This target sets a mixed chemical problem. The site on the DUF1795 domain-containing protein from Cyanobacteriota has a greasy floor, built from strand residues such as Ile79, Ala96, Val166 and Val168. Around it runs a rim crowded with acids: Glu68 to Asp71 on one side, Asp120, Asp121 and Asp123 on another, and Asp148 and Asp150 beyond. A binder has to bury nonpolar side chains in the middle while answering all that negative charge at the edges.

The starting design is a minibinder of 65 residues. A short N-terminal loop and a long first helix cover most of the site, and a second helix runs past the Glu68 to Asp71 edge. All structures and outcomes here are computed, with no experiment behind them, so whether any of these designs really binds is unknown.

Target sequence: MRTNQRKAIRRLMVEGIVVVAGLGLWPTMPAVAYEPVAPWQLAQGSVYSSSAGRFEIAFPTPPEVTTEDDDIEGDPVEIHLFESFTTTSQYMVAYADLPPAFLSQGATSVLDQLRDSTFDDIDIDALMASEVDVQLSNYPGRRYRYSDNDGAIDMRLYLANERAYVLVAVDSNETDVDRFISSFVLR

Starting binder sequence: MYDKDAFFYVKLHLKRMLYRRKLRQGKLKNGEPDPNLDIEAEKARMREYMEREKREKRERKRRRR

Predicted starting complex, target first:
Amino acid sequence: MRTNQRKAIRRLMVEGIVVVAGLGLWPTMPAVAYEPVAPWQLAQGSVYSSSAGRFEIAFPTPPEVTTEDDDIEGDPVEIHLFESFTTTSQYMVAYADLPPAFLSQGATSVLDQLRDSTFDDIDIDALMASEVDVQLSNYPGRRYRYSDNDGAIDMRLYLANERAYVLVAVDSNETDVDRFISSFVLR
Amino acid sequence: MYDKDAFFYVKLHLKRMLYRRKLRQGKLKNGEPDPNLDIEAEKARMREYMEREKREKRERKRRRR
């Protein structure tokens, strides 16, 4: 159950609590009756791992996970979505194993059809015009990028054998968009 | 079916993300609907559609006998 793995949030309660043993700075005097959050919990708060999805990525907060039963031309497809929202940002990873008949059309055709069906309602022309071919671990993909004074949008499509990945990052902070996208690693 | 978008559910969630961006920017047009109110209804309609298609396919197979 994915909710049992919300331990991806770690809070470095106090940087000083992670003390090099030789400093003697902390006799570990808890001035507070409450037990502090362990330092290792704080240090791990940004990396999310999905064993079933075979990926890792740095969500800013633990993602909400959903599964939807979809289809492509009548062949069943299970969509797995991971979403993290804040007041200023939206982040998503989605993956699905594609049907063999769909895959047989070749990577370019598959990516074109996924783009056309997933991104067809986007009213930001510059975002769609930004399309370039990219690779992740030698797998083919597409990148779409838009930035303005209000932040950035980055969208990725990747096709890793039978599995398609969609990444979307929307944030007023362009550096956080870049961090999310660049942190995506296939396992 | 033929006219159904591949990755329909990903598209729905993306629409919600972009709506929230417009809301944050103060750029929503007059009368522009809140996709959060619609997204679960759209999912339910799609599930009903898919179940109907499966049932009709089974009925066609029975009639071909």

Y9F/K43R

The first mutant makes two changes to the binder. Tyr9, early in helix 1, packs on the target's Glu68, Asp69 and Asp70, and its backbone hydrogen-bonds to Asp70. Lys43, in helix 2, packs on Glu68 and forms a salt bridge with it.

The pair is predicted to be beneficial, so it becomes the running best. Phe9 keeps all of Tyr9's contacts, and Arg43 keeps the salt bridge. Since the Tyr9 hydroxyl had no hydrogen bond of its own in the model, losing it probably costs little. The contacts don't show which change helps.

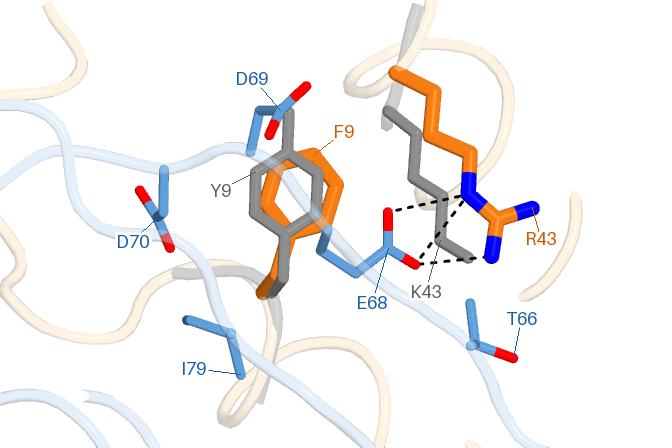
Close-up of Y9F/K43R, with the old side chains in gray, the new ones in orange and the target's Thr66, Glu68, Asp69, Asp70 and Ile79 in blue. Throughout, dashed lines are the polar contacts of just the one model drawn; the text counts only contacts that most of the models share.

F7Y/K11Y

Phe7, in the N-terminal loop, is buried against the target's Ile79, Ala96, Leu98, Leu114, Ala164 and Val166. Lys11, one turn into helix 1, packs on Thr118 and Asp121 and forms salt bridges with Asp120 and Asp121. Both become tyrosine.

This mutant is predicted to be strongly deleterious, and the running best stays. The model no longer settles on a placement it trusts, so there are no new contacts to read. A plausible reason is that the changes put a hydroxyl into a nonpolar pocket and remove a positive charge from beside two acids, though the two effects can't be separated.

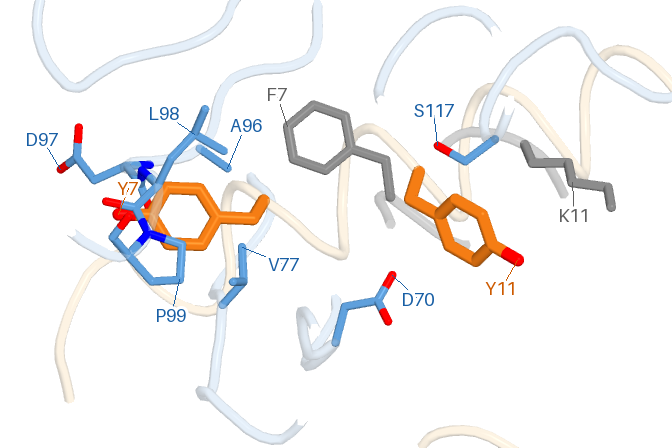
Close-up of F7Y/K11Y, with the mutant laid onto the earlier design's pose, near the target's Asp70, Val77, Ala96, Asp97, Leu98, Pro99 and Ser117.

A6I

Ala6 sits next to Phe7 in the loop. It packs on the target's Ile72, and its backbone hydrogen-bonds to Ser117. Here it becomes isoleucine, with nothing else altered.

The change is predicted to be neutral, and it is not carried forward. Ile6 does reach further, touching Phe102, Gln113 and Leu114 as well as Ile72, and the backbone hydrogen bond stays. Elsewhere, Lys15 loses its salt bridge with Asp121, which may offset the extra nonpolar contact.

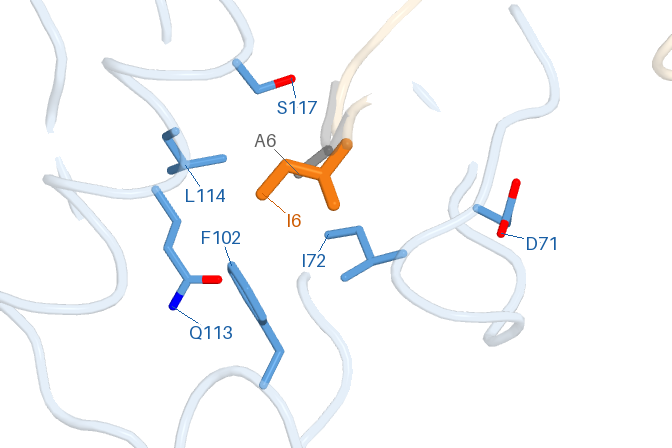
Close-up of A6I, with the target's Asp71, Ile72, Phe102, Gln113, Leu114 and Ser117.

R16Y/M17K

These neighbors lie mid-helix 1. In the running best, Arg16 forms a salt bridge with the target's Glu83, while Met17 packs on Phe85, Gln90, Tyr91, Met92 and Val168. The mutant has Tyr16 and Lys17.

The prediction is strongly deleterious, so the pair is dropped. Tyr16 finds no lasting partner, and Lys17 keeps only Gln90, by packing and through its backbone. Some lysines in helix 2 pick up new salt bridges with Glu68, Asp70 and Asp71, but these evidently don't compensate. The likely reason is that a charged side chain suits the nonpolar patch under position 17 poorly, with the loss of Arg16's charge perhaps adding to the damage.

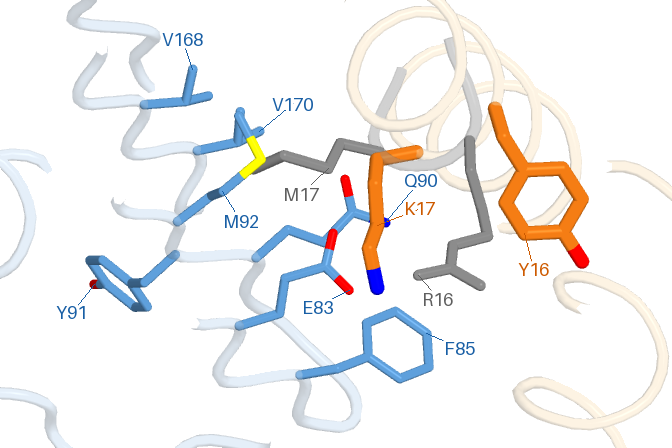
Close-up of R16Y/M17K, with the target's Glu83, Phe85, Gln90, Tyr91, Met92, Val168 and Val170.

R20F

Arg20, one turn further along helix 1, packs on the target's Phe85 and Gln90 without a salt bridge. This single change makes it phenylalanine.

It is predicted to be neutral, and the running best keeps Arg20. Phe20 still packs on Phe85 but no longer on Gln90. Met1 gains contacts with Glu73, Gln105 and Gln113, while Phe7, Phe8 and Phe9 each lose one. An aromatic ring next to Phe85 is reasonable chemistry, but Phe offers nothing polar to Gln90, which may be why nothing is gained overall.

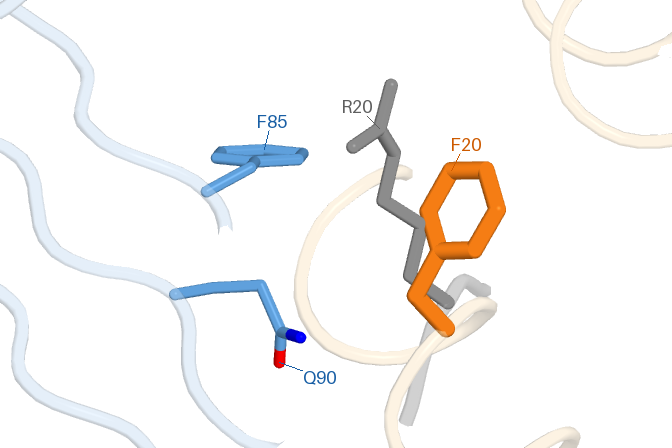
Close-up of R20F, with the target's Phe85 and Gln90.

F7W/M17I

Two buried positions change together. Phe7 still fills the pocket lined by the target's Ile79, Ala96, Leu98, Leu114, Ala164 and Val166, and Met17 still covers Phe85, Gln90, Tyr91, Met92 and Val168. They become tryptophan and isoleucine.

The mutant is predicted to be neutral and is not kept. Trp7 holds Ile79, Leu114, Ala164 and Val166 and adds a hydrogen bond to Thr118, but gives up Ala96 and Leu98. Ile17 trades Tyr91 for Val170. Both replacements are nonpolar enough to stay buried, which probably explains why so little is lost.

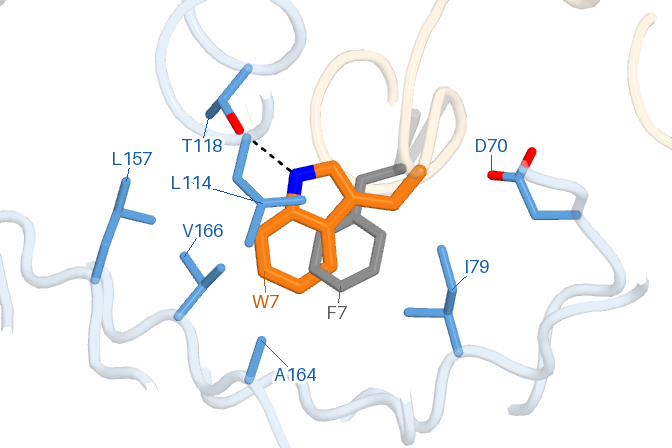
Close-up of F7W, with the target's Asp70, Ile79, Leu114, Thr118, Leu157, Ala164 and Val166.

K11Q/R21E

Lys11 is again the residue paired with the target's Asp120 and Asp121. Arg21, toward the far end of the helix 1 contact, forms a salt bridge with Asp148 and packs on Ile153 and Val170. This mutant carries Gln11 and Glu21.

It is predicted to be strongly deleterious, and the running best is unchanged. No trustworthy placement emerges from the model. Charge is the natural suspect: one change removes a positive charge beside acids, and the other puts a negative charge where Asp148 had a positive partner.

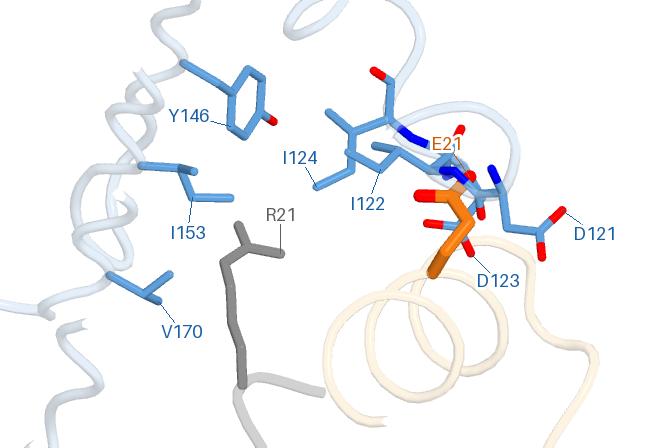
Close-up of R21E, with the mutant laid onto the earlier design's pose, near the target's Asp121, Ile122, Asp123, Ile124, Tyr146, Ile153 and Val170.

V10W/R24L

Val10, in the first turns of helix 1, packs on the target's Ile79, Ala94, Thr118 and Val166. Arg24, much further along, packs on Thr88 and hydrogen-bonds to Gln90. The changes bring in Trp10 and Leu24.

The pair is predicted to be deleterious and is set aside. The binder shifts in the model. Trp10 keeps Ile79 and Val166 and adds Leu114, but Leu24 has only a faint contact with Thr87, and Ala6 loses both of its contacts. The bulk of Trp10 may force the shift, while Leu24 can't replace Arg24's hydrogen bond.

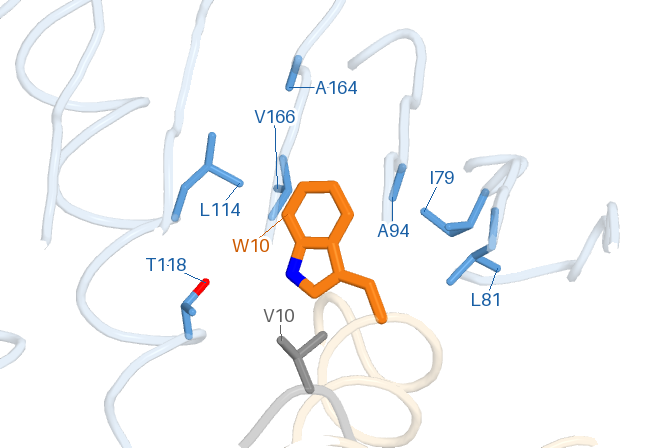
Close-up of V10W, with the old binder laid onto the new pose, near the target's Ile79, Leu81, Ala94, Leu114, Thr118, Ala164 and Val166.

M17F/L18I

Met17 sits on the patch formed by the target's Phe85, Gln90, Tyr91, Met92 and Val168, and its neighbor Leu18 packs on Ile122. The mutant has Phe17 and Ile18, so both positions stay nonpolar.

Even so, the prediction is deleterious, and neither change is kept. Phe17 touches every residue that Met17 did. Ile18 loses Ile122 and is left with a slight contact to Asp123. That lost nonpolar contact may matter, but the contacts alone don't settle how much each change costs.

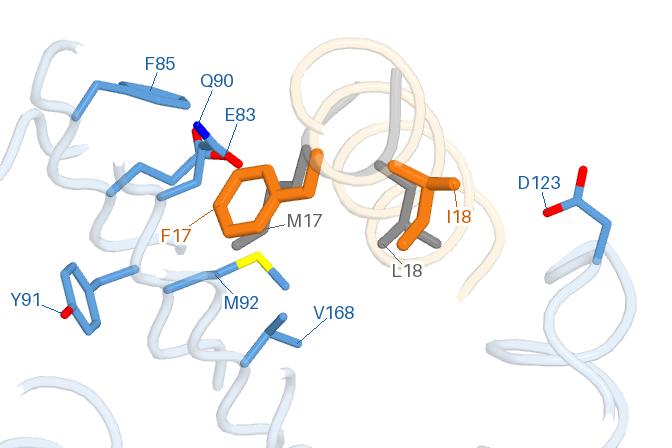
Close-up of M17F/L18I, with the target's Glu83, Phe85, Gln90, Tyr91, Met92, Asp123 and Val168.

L18A/R21K

Leu18 returns, this time cut down to alanine, together with a milder change at Arg21. Leu18 packs on the target's Ile122; Arg21 forms its salt bridge with Asp148 and packs on Ile153 and Val170.

This is predicted to be strongly deleterious, so the running best stands. Again the model offers no placement worth trusting. Lys21 keeps the positive charge, so charge alone doesn't explain the result. The smaller Ala18 has less nonpolar surface to offer Ile122, which may contribute.

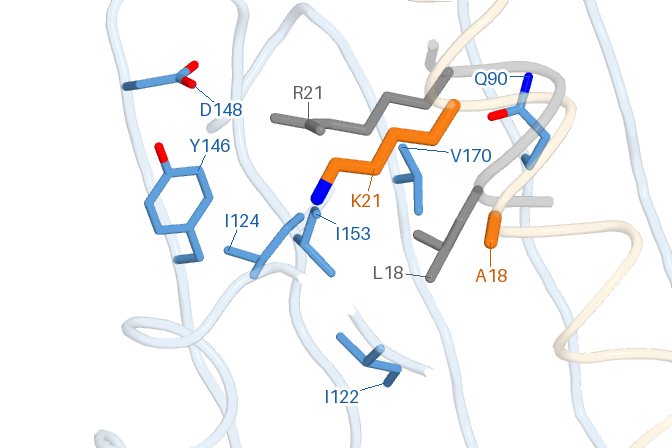
Close-up of L18A/R21K, with the mutant laid onto the earlier design's pose, near the target's Gln90, Ile122, Ile124, Tyr146, Asp148, Ile153 and Val170.

K22L/M46F

Lys22, in helix 1, forms a salt bridge with the target's Asp123. Met46, in helix 2, packs on Asp69 and Asp70. The changes make them leucine and phenylalanine.

The mutant is predicted to be deleterious and goes no further. Neither new side chain holds a lasting contact. Arg43 also loses its salt bridge with Glu68, although Lys54 gains one there. The simplest inference is that a nonpolar side chain at position 22 has no way to answer Asp123.

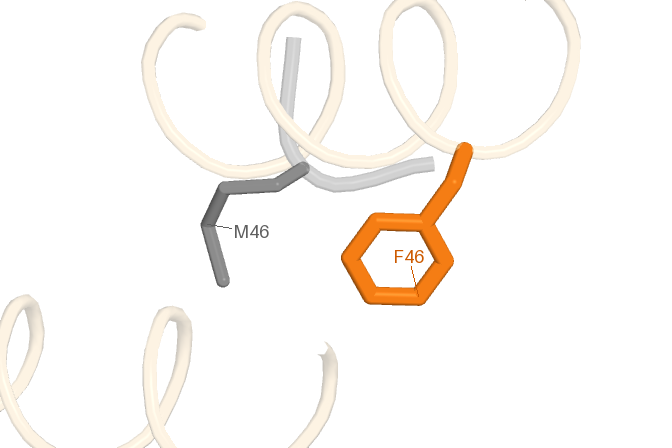
Close-up of M46F, with the old binder laid onto the new pose and no target residue close enough to be drawn.

K11R/M46Y

Lys11, with its salt bridges to the target's Asp120 and Asp121, becomes arginine, which preserves the charge. Met46, packed on Asp69 and Asp70, becomes tyrosine.

The outcome is predicted to be deleterious, and the running best still has Lys11 and Met46. Arg11 packs on Thr118 and Asp120 and hydrogen-bonds to the backbone of Ser117, but both salt bridges are gone. Tyr46 gains a hydrogen bond to Asp70. Arg16 meanwhile loses its salt bridge with Glu83. Weaker charge pairing is the likely cause, although position 46 can't be excluded.

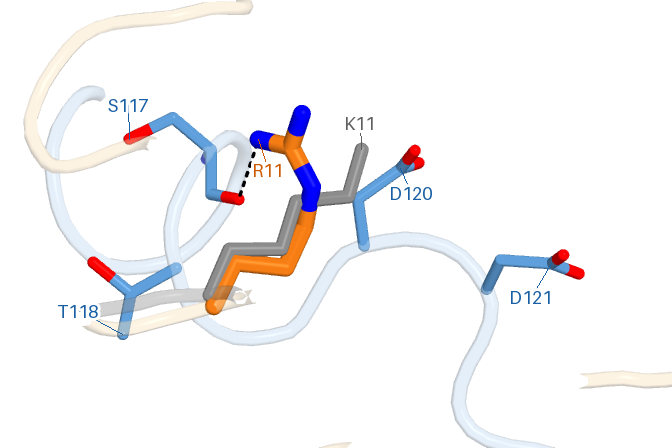
Close-up of K11R, with the target's Ser117, Thr118, Asp120 and Asp121.

R20Y

Arg20 comes up again, still packed on the target's Phe85 and Gln90. This time tyrosine replaces it, as the only change.

The change is predicted to be beneficial, and R20Y joins the running best. Tyr20 packs on both Phe85 and Gln90, whereas Phe20 kept only Phe85. The binder also shifts, so that Met1 reaches Glu73 and Gln105, and Tyr2 hydrogen-bonds to Asp116. A ring with a polar group plausibly suits a spot that is part aromatic and part amide.

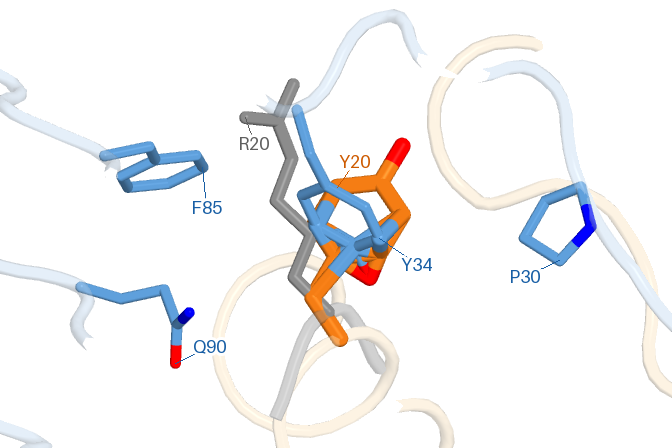
Close-up of R20Y, with the old binder laid onto the new pose, near the target's Pro30, Tyr34, Phe85 and Gln90.

R16M/E42K

Arg16 now both packs on the target's Phe85 and forms a salt bridge with Glu83. Glu42, in helix 2, forms a salt bridge with the target's Arg10, a rare basic partner here. The mutant carries Met16 and Lys42.

It is predicted to be deleterious, and the running best is retained. Met16 keeps Phe85 but can't pair with Glu83, and Lys42 finds no lasting contact. The binder also shifts, and Phe7 loses Ala96, Leu98 and Ala164. Each change gives up a salt bridge, which is probably part of the cost.

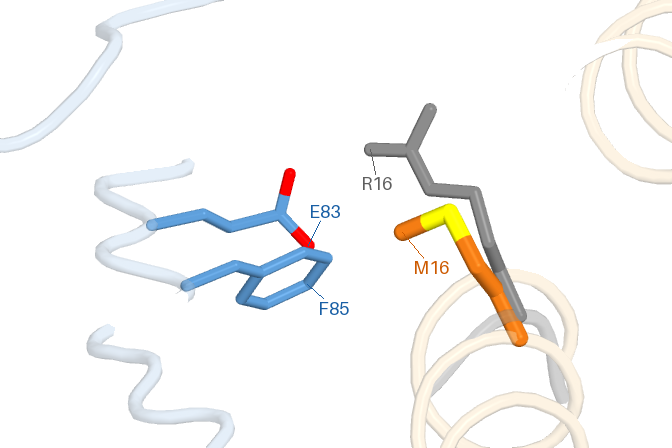
Close-up of R16M, with the target's Glu83 and Phe85.

M1L/F9E

Met1 packs on the target's Glu73, and its backbone hydrogen-bonds to Gln105. Phe9, carried since the first mutant, packs on Glu68, Asp69 and Asp70. They become leucine and glutamate.

The pair is predicted to be strongly deleterious and is discarded. Glu9 still touches Glu68 and Asp70, but now it brings a negative charge close to Glu68. Leu1 makes only faint contacts. Repulsion between like charges at position 9 is the probable main cause, though M1L was not tried alone.

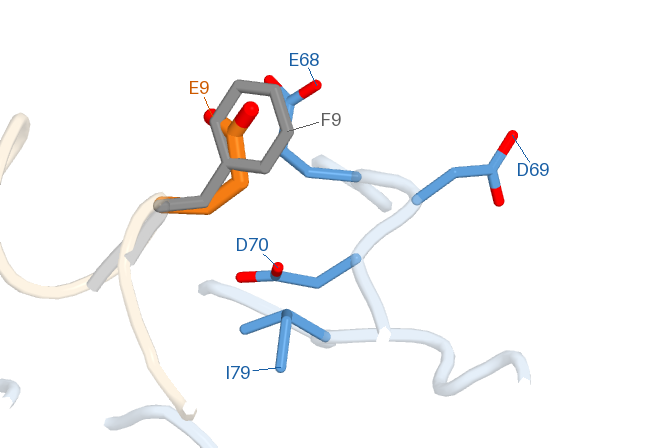
Close-up of F9E, with the target's Glu68, Asp69, Asp70 and Ile79.

P33Y/K57Y

Pro33, in the loop between the helices, has no lasting contact with the target, and neither does Lys57 in helix 2. Both become tyrosine.

This mutant is predicted to be beneficial and becomes the running best. Tyr57 packs on Asp70 and hydrogen-bonds to it, and Lys54 gains a salt bridge with Glu68. Tyr33 still touches nothing on the target. A polar aromatic can hydrogen-bond to an acid, so Tyr57 is the more visible candidate, but the contacts can't rule out a role for Tyr33.

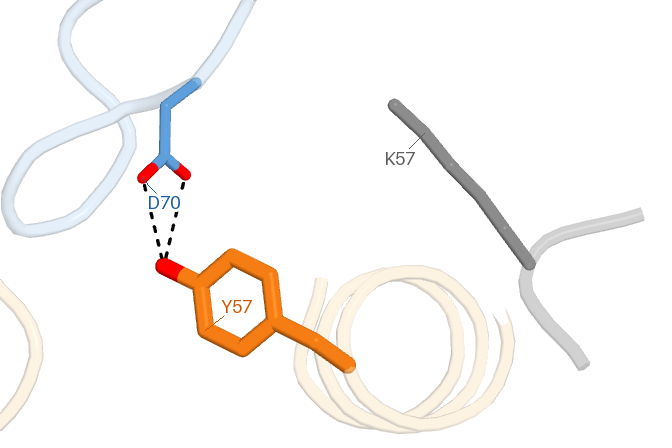
Close-up of K57Y, with the old binder laid onto the new pose, near the target's Asp70.

The design that comes out on top

The last running best is the best overall, and it is predicted to be far better than the start. It combines Y9F, K43R, R20Y, P33Y and K57Y.

Final binder sequence: MYDKDAFFFVKLHLKRMLYYRKLRQGKLKNGEYDPNLDIEAERARMREYMEREKREYRERKRRRR

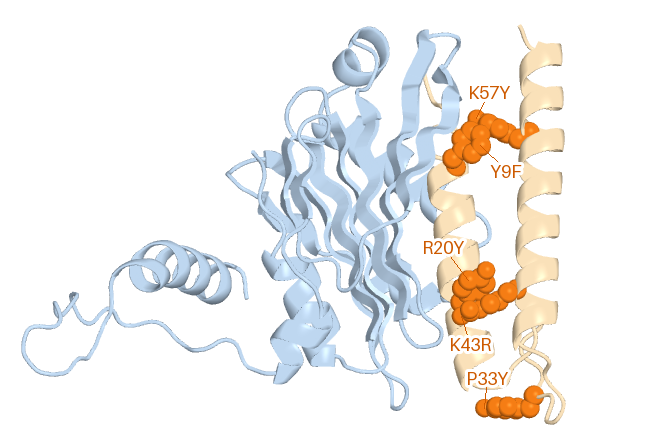
The whole final complex, with the target in pale blue, the binder in pale orange and the side chains that differ from the start as orange spheres.

What this target wants from a binder

The predictions favor a nonpolar strip along one face of the binder, edged with positive charge. Position 7 wants a nonpolar aromatic: Phe stays, Trp is tolerated alongside M17I, and Tyr appears only in a failed pair. Position 17 wants an uncharged, nonpolar side chain, with Met the safest choice, and position 18 favors Leu over Ile or Ala, though neither was tested alone. Val10 looks better left small.

Around that strip, the predictions favor Lys11 facing Asp120 and Asp121, Arg16 facing Glu83, Arg21 facing Asp148 and Lys22 facing Asp123. Every replacement tried at these positions did worse, always with a second change present, so the cost of each one is uncertain. Charge isn't the whole story either, because the swaps between Lys and Arg at 11 and 21 also sat in losing pairs.

Position 20 gives the cleanest lesson, since its changes were made singly: Tyr is favored, while Phe merely matches Arg. Near Glu68 to Asp71, Phe9 and Tyr57 both belong to winning pairs, which suggests that aromatics can work beside acids. The thing to avoid is added negative charge facing the acidic rim, as with Glu9 or Glu21, along with a charged side chain over the nonpolar patch at position 17.